# A minibinder on a helical face of uba4

The surface covered by this binder was almost entirely helical. It offered a mixture of small residues, hydrophobic and aromatic side chains, and polar groups that included a pair of acids. It belonged to a sequence from Notothenioidei annotated as the adenylyltransferase and sulfurtransferase uba4, possibly a single domain of that protein. The binder, a miniprotein of 76 residues, met it with its first and third helices.

Target sequence: MAGDKEKPESSAKLAEEEEMLGELKRERSGAQSAFTRKANILTRTANSSTEEKLKAEWDKFGSEYCNFISANTDYIEALSEADTENSRQQANNVGKMAEDCNQRFAEVEQEVKSFSGPDSLCLN

Starting binder sequence: SANADPIDEAKLLKRLLAEAERRFRETGMSKEALADIAAQMWAEVFGDDGRAIVRFRMNNQLEKLEAEIRRERGEN

Computed backbone of the complex, before any changes:
């Protein structure tokens, strides 16, 4: 407890780290919700949308997907740098949970492609 | 793939983004070319399954960077 040579950070630094992790977790949760809402809306309205409207909604959905993946990646990196057993386990857990979002993205992509036709394959 | 460590994936993605941003600022390469390079480097480590997704992610991040640069220059 008394050694200074191995512990360059202070209690204020640990509190800042915990606050940053909390913020990143909340941002991730919000981004996941936004992604899920957009996915649900798009799948419910795709068959009644014009081709132009469908492309615009696809672009918005893709942006929400990328927002979630960015937030998830930032959270994973911050958890890895905290370097505790619990934070490493949490990083692995949220990394695996992102696979559900990847699967959902692929499902929505297939549904949108079925309504947009082959000549609108710029989604890739 | 099946055994990819999410921590390793996140670290590589951050490295690839940092390099793409550096090149975008220093050379003016197109966002698409930089995204293609990052996706290829990803595929060399983790395989082709994630190539298209990484390309999509990198282009999105470079669009955000471009908007930030424009804002820094025109918004004092």
């Amino acid at each position: 407890m008394a050694g200074d040579k191995e512990k360059p950070e202070s209690s204020a630094k640990l509190a800042e780290e915990e606050e940053m992790l909390g913020e990143l977790k909340r941002e991730r949760s919000g981004a996941q919700s936004a992604f899920t809402r957009k996915a649900n809306i798009l799948t419910r309205t795709a068959n009644s949308s014009t081709e132009e409207k469908l492309k615009a909604e696809w672009d918005k959905f893709g942006s929400e997907y990328c927002n979630f993946i960015s937030a998830n990646t930032d959270y994973i990196e911050a958890l890895s740098e905290a370097d505790t057993e619990n934070s490493r386990q949490q990083a692995n857990n949220v990394g695996k949970m992102a696979e559900d979002c990847n699967q959902r993205f692929a499902e929505v992509e297939q549904e949108v492609k079925s309504f947009s036709g082959p000549d609108s394959l710029c989604l890739n | 793939s099946a055994n990819a460590d999410p921590i390793d994936e996140a670290k590589l993605l951050k490295r690839l983004l940092a390099e793409a941003e550096r090149r975008f600022r220093e050379t003016g390469m197109s966002k698409e070319a930089l995204a293609d390079i990052a996706a290829q480097m990803w595929a060399e480590v983790f395989g082709d399954d994630g190539r298209a997704i990484v390309r999509f992610r990198m282009n999105n991040q470079l669009e955000k960077l471009e908007a930030e640069i424009r804002r820094e220059r025109g918004e004092n």

Every structure and effect described here was computed, and none rests on a binding measurement.

In the starting model, helix 1 of the binder laid Pro6, Ile7, Ala10, Leu13 and Lys14 across a region that included the target's Thr73, Ile76, Glu77, Ser80, Ala91 and Gly95. Helix 3 brought Ile53, Phe56, Arg57, Asn60, Gln61 and Lys64 to the target's stretch from Gly62 to Ser70. Each design carried one new mutation and was compared with the parent, meaning the best design up to that point.

## The contact faces of helices 1 and 3

The A10L design was predicted to bind worse than the starting binder. In the parent, the methyl group of Ala10 rested against the target's Thr73 and Ile76, whereas with leucine the complex could not be modelled with confidence. Alanine suits places where two helices approach closely, and the larger side chain may have lacked room. Alanine was retained.

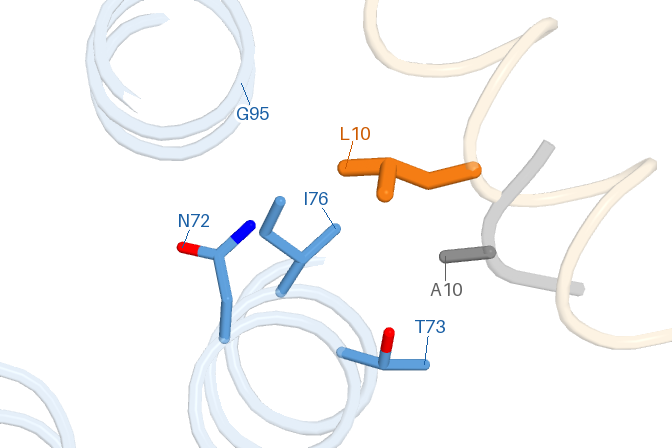
The binder's A10L mutation beside target residues Asn72, Thr73, Ile76 and Gly95, with the old side chain in gray, the new one in orange and the target's residues in blue. Throughout, dashed lines are the polar contacts of just the one model drawn; only those that persist from model to model count as bonds in the text.

With I53T, predicted binding was essentially unchanged. The binder's Ile53 had packed against the ring of the target's Tyr65. Threonine keeps the branching at the beta carbon but is shorter and more polar. Its placement was uncertain, so the contacts could not explain why the exchange made so little difference. The parent kept isoleucine.

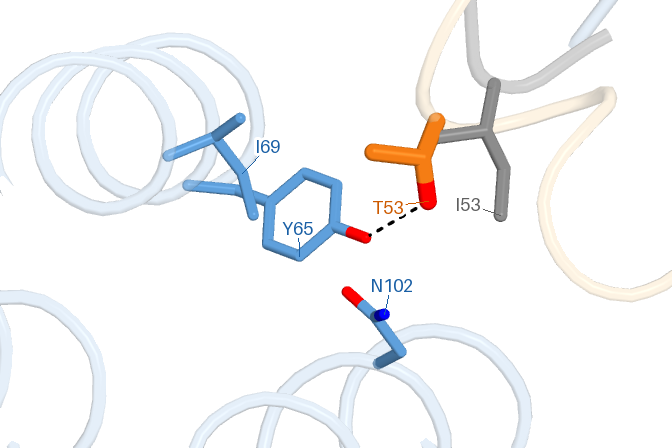
Position 53 of the binder, mutated in I53T, with the target's Tyr65, Ile69 and Asn102.

The calculation disfavored K14Y. Lys14 of the binder had done two jobs, packing against the target's Thr73 and Glu77 and forming salt bridges with Asp74 and Glu77. No reliable arrangement emerged for the tyrosine design. A neutral phenol cannot supply the positive charge that complements two carboxylates, which was a likely reason for the loss, and lysine stayed.

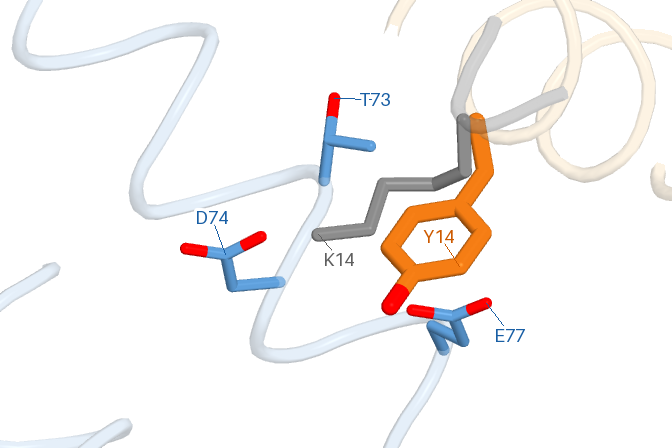
K14Y laid onto the earlier design's pose, next to the target's Thr73, Asp74 and Glu77.

P6V was predicted to destabilize the complex. The binder's Pro6, at the beginning of helix 1, had lain against the target's Gly95, and the valine design had no well-defined position on the target. Glycine leaves a shallow spot on a helix that a compact ring can cover, and proline is also well suited to the first turn of a helix. Valine, though similar in size, may have reproduced neither property. It was not kept.

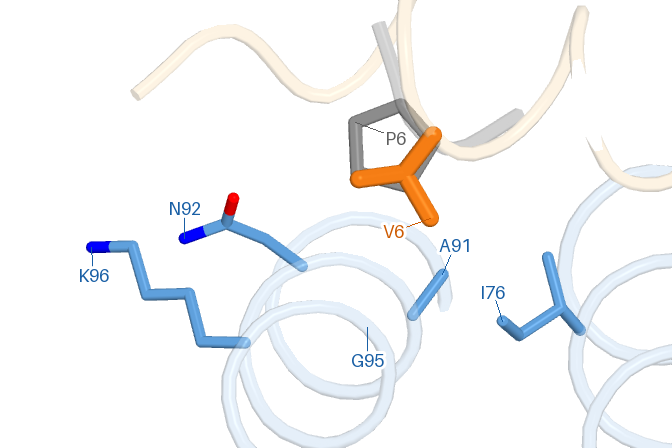
The P6V mutation and the target's Ile76, Ala91, Asn92, Gly95 and Lys96.

## Helix 1 outside the contact face

Predicted binding was stronger with E21Q. Neither glutamate nor glutamine at this position in the binder's first helix made a lasting contact with the target. New contacts appeared elsewhere: the binder's Ile7 reached the target's Ile76, and its Arg57 formed a hydrogen bond with the target's Tyr65. Removing a negative charge might have eased long-range repulsion from an acidic target, or subtly altered the binder itself, but the contacts did not establish a cause. This design became the parent.

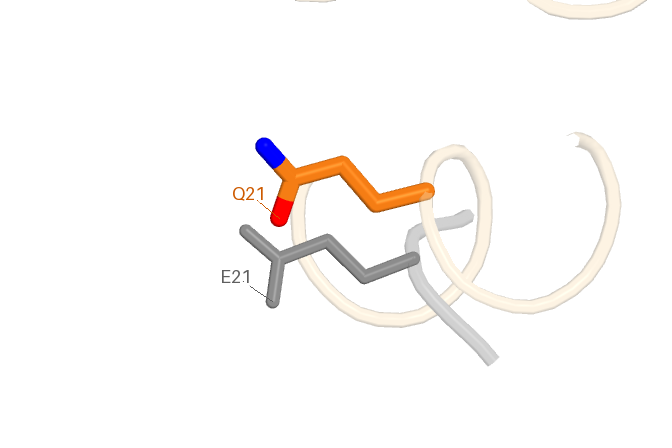
The E21Q mutation in the binder, with no target residue near enough to be drawn.

## Side chains facing the target's helices

F56K was strongly disfavored by the calculation. In the new parent, the binder's Phe56 packed against the target's Gly62, Cys66, Phe105 and Asn124. A flat ring can lie close over a glycine while meeting nonpolar neighbors along its edges. Lysine, for which no dependable model of the complex was obtained, presumably gave up that fit and brought a charge to a largely nonpolar patch. Phenylalanine remained.

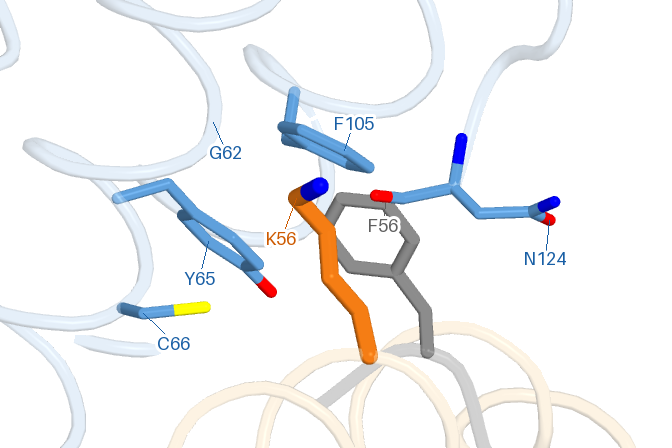
F56K shown among the target's Gly62, Tyr65, Cys66, Phe105 and Asn124.

The I7S design was predicted to bind much worse. Ile7 of the binder had spanned the target's Ile76, Ser80, Arg88 and Ala91, and the serine design could not be placed with any certainty. Even polar residues such as arginine offer carbon surface for packing. A short hydroxyl-bearing side chain probably covered too little of it, and the mutation was dropped.

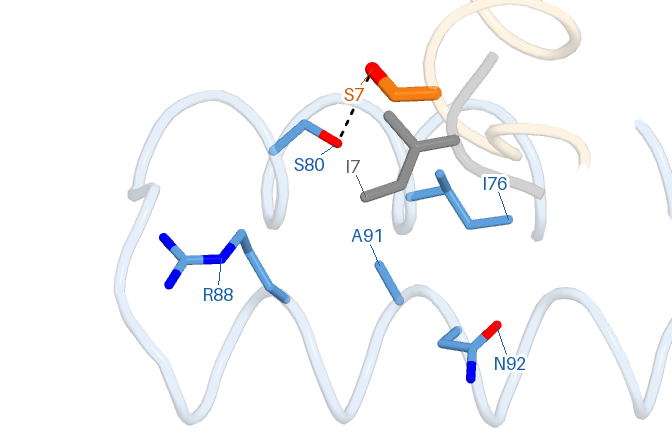
The binder's I7S mutation facing Ile76, Ser80, Arg88, Ala91 and Asn92 of the target.

K14Y, now made in the parent carrying Gln21, gave much weaker predicted binding. The binder's lysine had again packed on the target's Thr73 and Glu77 and paired with both Asp74 and Glu77, and the tyrosine design again lacked a trustworthy model. The same direction of change in two backgrounds supported the inference that this acidic site preferred a flexible, positively charged partner. Lys14 was preserved.

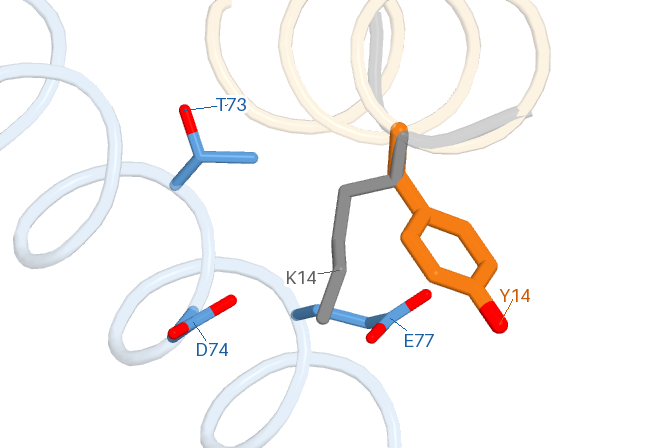
The K14Y design superimposed on the earlier pose, with target residues Thr73, Asp74 and Glu77.

F56L was predicted to destabilize the complex greatly. The contacts of the binder's Phe56 with the target's Gly62, Cys66, Phe105 and Asn124 gave way to an uncertain arrangement. Leucine is hydrophobic and uncharged, so the charge of lysine could not be the whole explanation at this position. The size and flatness of the aromatic ring seemed to matter, and the parent was unchanged.

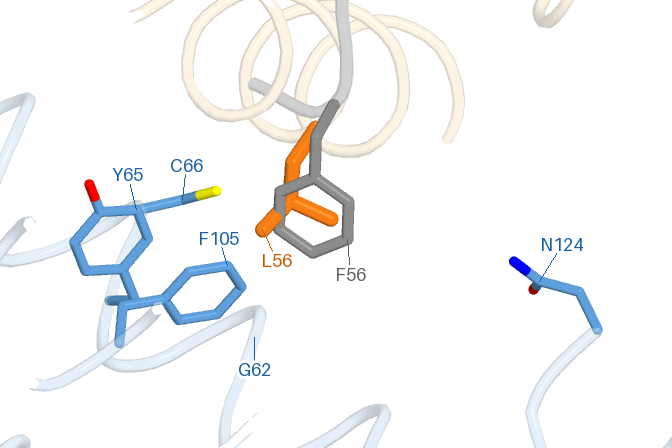
The F56L mutation against the target's Gly62, Tyr65, Cys66, Phe105 and Asn124.

Predicted binding was far weaker with A10T. Where the binder's Ala10 had fitted against the target's Thr73 and Ile76, threonine yielded no convincing complex. It adds only a methyl and a hydroxyl, but both sit close to the backbone, and such branching is less favorable in a helix. Together with the leucine result, this suggested little spare room. Threonine was set aside.

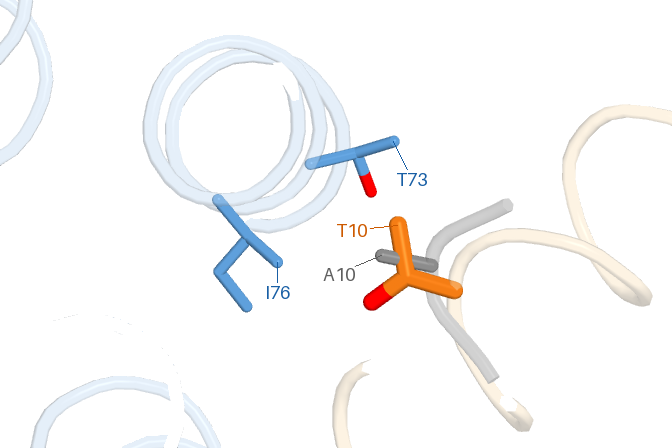
A10T in the binder, opposite Thr73 and Ile76 of the target.

The calculation also heavily disfavored A10P. How the proline design would sit was unresolved, leaving no identifiable replacement for the packing of Ala10 on the target's Thr73 and Ile76. Proline is bulkier than alanine and lacks the backbone amide hydrogen used within a helix, so it may have both crowded the site and distorted the binder's helix 1. Alanine stayed in place.

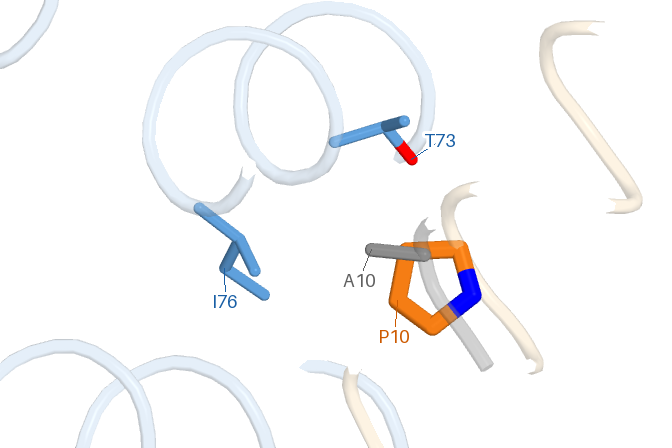
The A10P mutation with the target's Thr73 and Ile76.

With I7A, the binder was predicted to bind far worse. The parent's isoleucine reached the target's Ile76, Ser80, Arg88 and Ala91, while the alanine design found no settled orientation. Alanine is nonpolar and favors helices, so the feature it shared with serine, a short side chain, was the likelier cause of both losses. Isoleucine was kept.

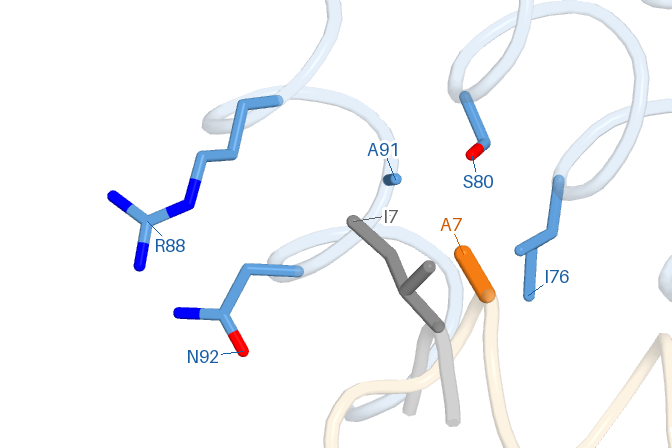
Mutation I7A near target residues Ile76, Ser80, Arg88, Ala91 and Asn92.

L13R was predicted to be strongly destabilizing to the complex. The binder's Leu13 only grazed the target's Thr73 in this parent, and the model with arginine was unreliable. So light a contact did not account for so large an effect. Leucine may have supported the binder's own helical packing, or a charged group may have been poorly accommodated nearby. The mutation went no further.

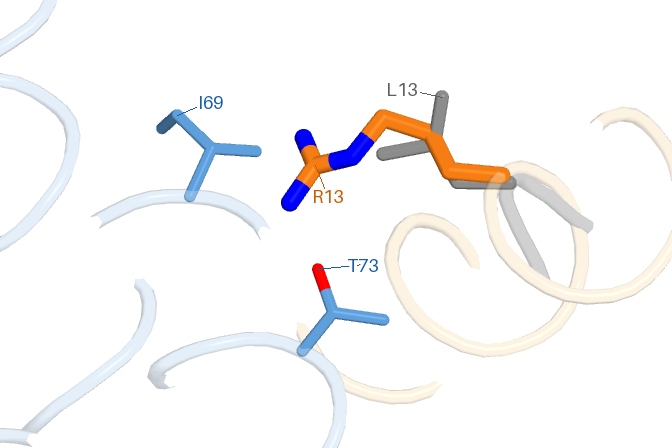
L13R overlaid on the earlier design's pose, alongside the target's Ile69 and Thr73.

K11Q likewise gave much weaker predicted binding. Lys11 of the binder made only marginal contact with the target's Ser80, and the position of the glutamine design remained in doubt. The direct contacts offered little explanation. One possibility was that the positive charge helped at a distance on this acidic target. Lysine was retained.

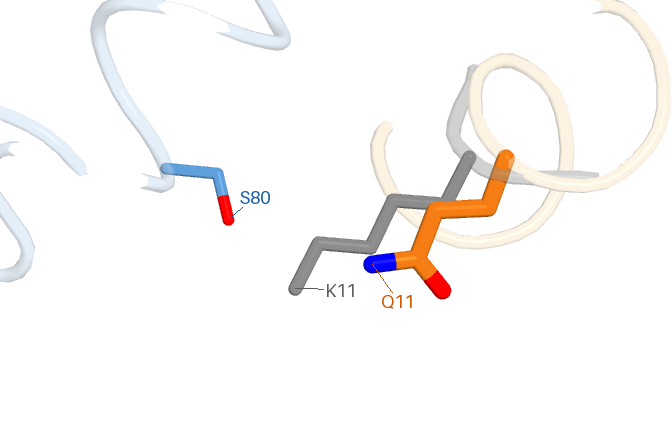
The binder's K11Q mutation next to the target's Ser80.

P6A was disfavored by a wide margin. In this parent the binder's Pro6 packed against the target's Asn92 and Gly95, and alanine left the complex poorly defined. Since both valine and the smaller alanine had lost ground, a simple excess of bulk was an unlikely explanation. The ring's shape or its restraint of the backbone fitted both results, and proline remained.

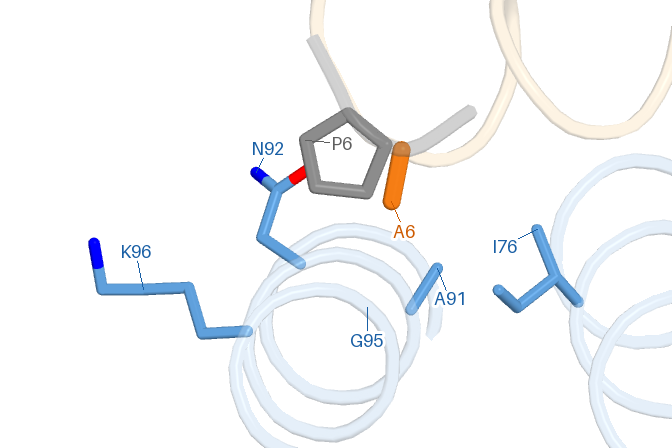
P6A shown with Ile76, Ala91, Asn92, Gly95 and Lys96 of the target.

## Helix 3 around the target's Cys66

N60H was predicted to stabilize the complex. The binder's Asn60 had packed only against the target's Cys66, whereas histidine touched both Cys66 and Ser63. Elsewhere, the hydrogen bond between the binder's Lys64 and the target's Asn67 disappeared. An imidazole ring offers a broader face than an amide while remaining polar enough to lie beside a serine, and the added packing apparently outweighed the lost bond. This design, carrying Gln21 and His60, became the parent.

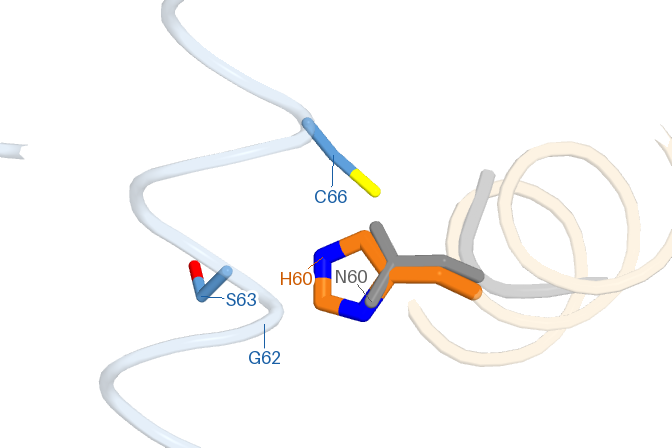
The N60H mutation beside the target's Gly62, Ser63 and Cys66.

Predicted binding fell sharply with F56G. By now the binder's Phe56 contacted the target's Trp58, Gly62, Tyr65, Cys66 and Phe105, a patch rich in aromatic rings. The glycine design produced no credible bound arrangement. Glycine removes the side chain altogether and makes a helix more flexible. Like lysine and leucine, it probably could not replace the ring's packing, and Phe56 was kept.

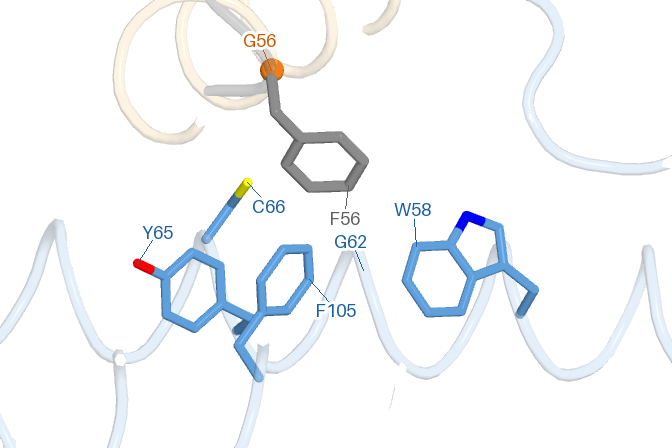
F56G placed on the earlier design's pose, with the target's Trp58, Gly62, Tyr65, Cys66 and Phe105.

The R57Y design was predicted to bind much better. In the parent, the binder's Arg57 packed against the target's Tyr65 and Ile69. Tyrosine kept the contact with Ile69, exchanged Tyr65 for Cys66, and formed a hydrogen bond with the target's Ser70. The site seemed to suit both parts of the side chain, with nonpolar surface for the ring and a polar partner close by. A rigid ring also gives up less freedom on binding than a flexible arginine. Tyr57 joined Gln21 and His60 in the new parent.

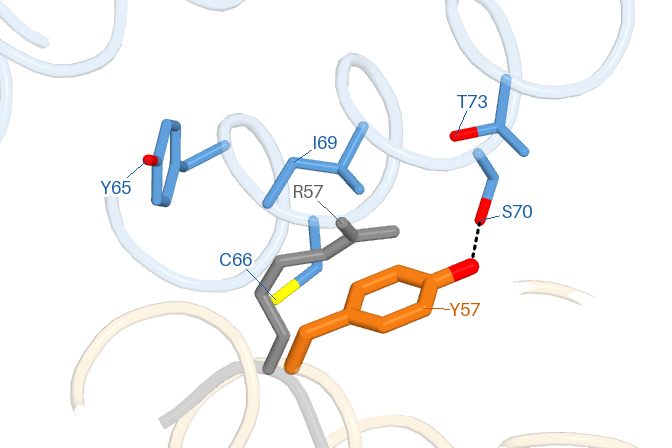
The binder's R57Y mutation among target residues Tyr65, Cys66, Ile69, Ser70 and Thr73.

## Helix 1 near the target's Ser80

I7Y was neither favored nor disfavored by the calculation. The binder's Ile7 had packed against the target's Ser80, Arg88 and Ala91. Tyrosine kept these contacts, added Ile76 and Leu79, and formed hydrogen bonds to the target backbone at Leu79, Ser87 and Arg88.

Its neighbors changed as well. The binder's Pro6 left the target's Gly95 for Ile76 and Ala91, Ala10 lost contact with the target's Thr73, and Lys11 lost a hydrogen bond to the target's Ser80. The larger ring appeared to shift helix 1, so that local gains were offset along the helix. The parent, with isoleucine, was retained.

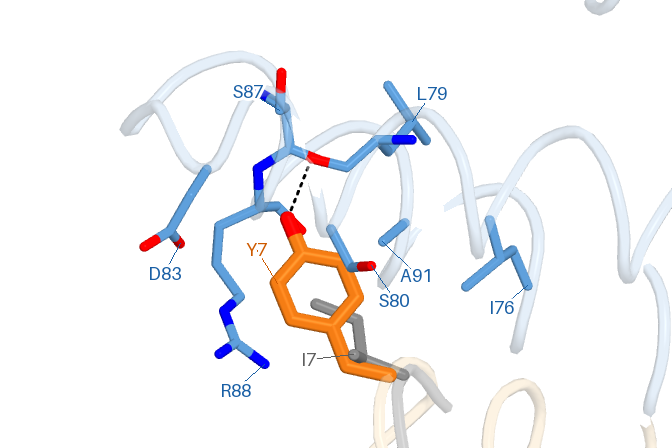
The I7Y mutation with the target's Ile76, Leu79, Ser80, Asp83, Ser87, Arg88 and Ala91.

## The whole interface

The best design overall combined E21Q, N60H and R57Y. It was predicted to bind much better than the starting binder, and its interface was modelled with confidence.

Final binder sequence: SANADPIDEAKLLKRLLAEAQRRFRETGMSKEALADIAAQMWAEVFGDDGRAIVRFYMNHQLEKLEAEIRRERGEN

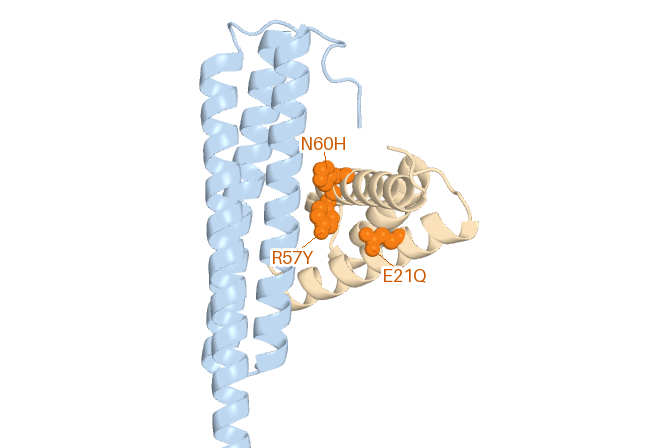
The whole final complex, with the target in pale blue, the binder in pale orange and the side chains that differ from the start as orange spheres.

On helix 3, the predictions favored a cluster of rings around the target's Cys66. The binder's Phe56 covered the target's Gly62, Tyr65, Cys66 and Phe105, and lysine, leucine and glycine were all poor substitutes. Tyr57 combined packing on Cys66 and Ile69 with a hydrogen bond to Ser70, and His60 extended the coverage to Ser63. Position 53, beside the target's Tyr65 and Asn102, appeared less demanding, although the threonine model was uncertain.

On helix 1, they favored proline at position 6 against the target's Gly95, a large side chain at position 7 against Ser80, Arg88 and Ala91, and alanine at position 10 against Thr73 and Ile76. Lysine was preferred at position 14, where it paired with the target's Asp74 and Glu77. The binder's Lys11, Leu13 and Gln21 were also favored, for reasons their contacts left unclear. Its Asp5 formed a salt bridge with the target's Arg88 in the final model but was never varied.

The calculations thus argued against replacing the rings at binder positions 6 and 56, shortening position 7, enlarging position 10, removing the positive charge at 11 or 14, or introducing one at 13. They favored added packing and hydrogen bonding where the neighboring contacts largely survived.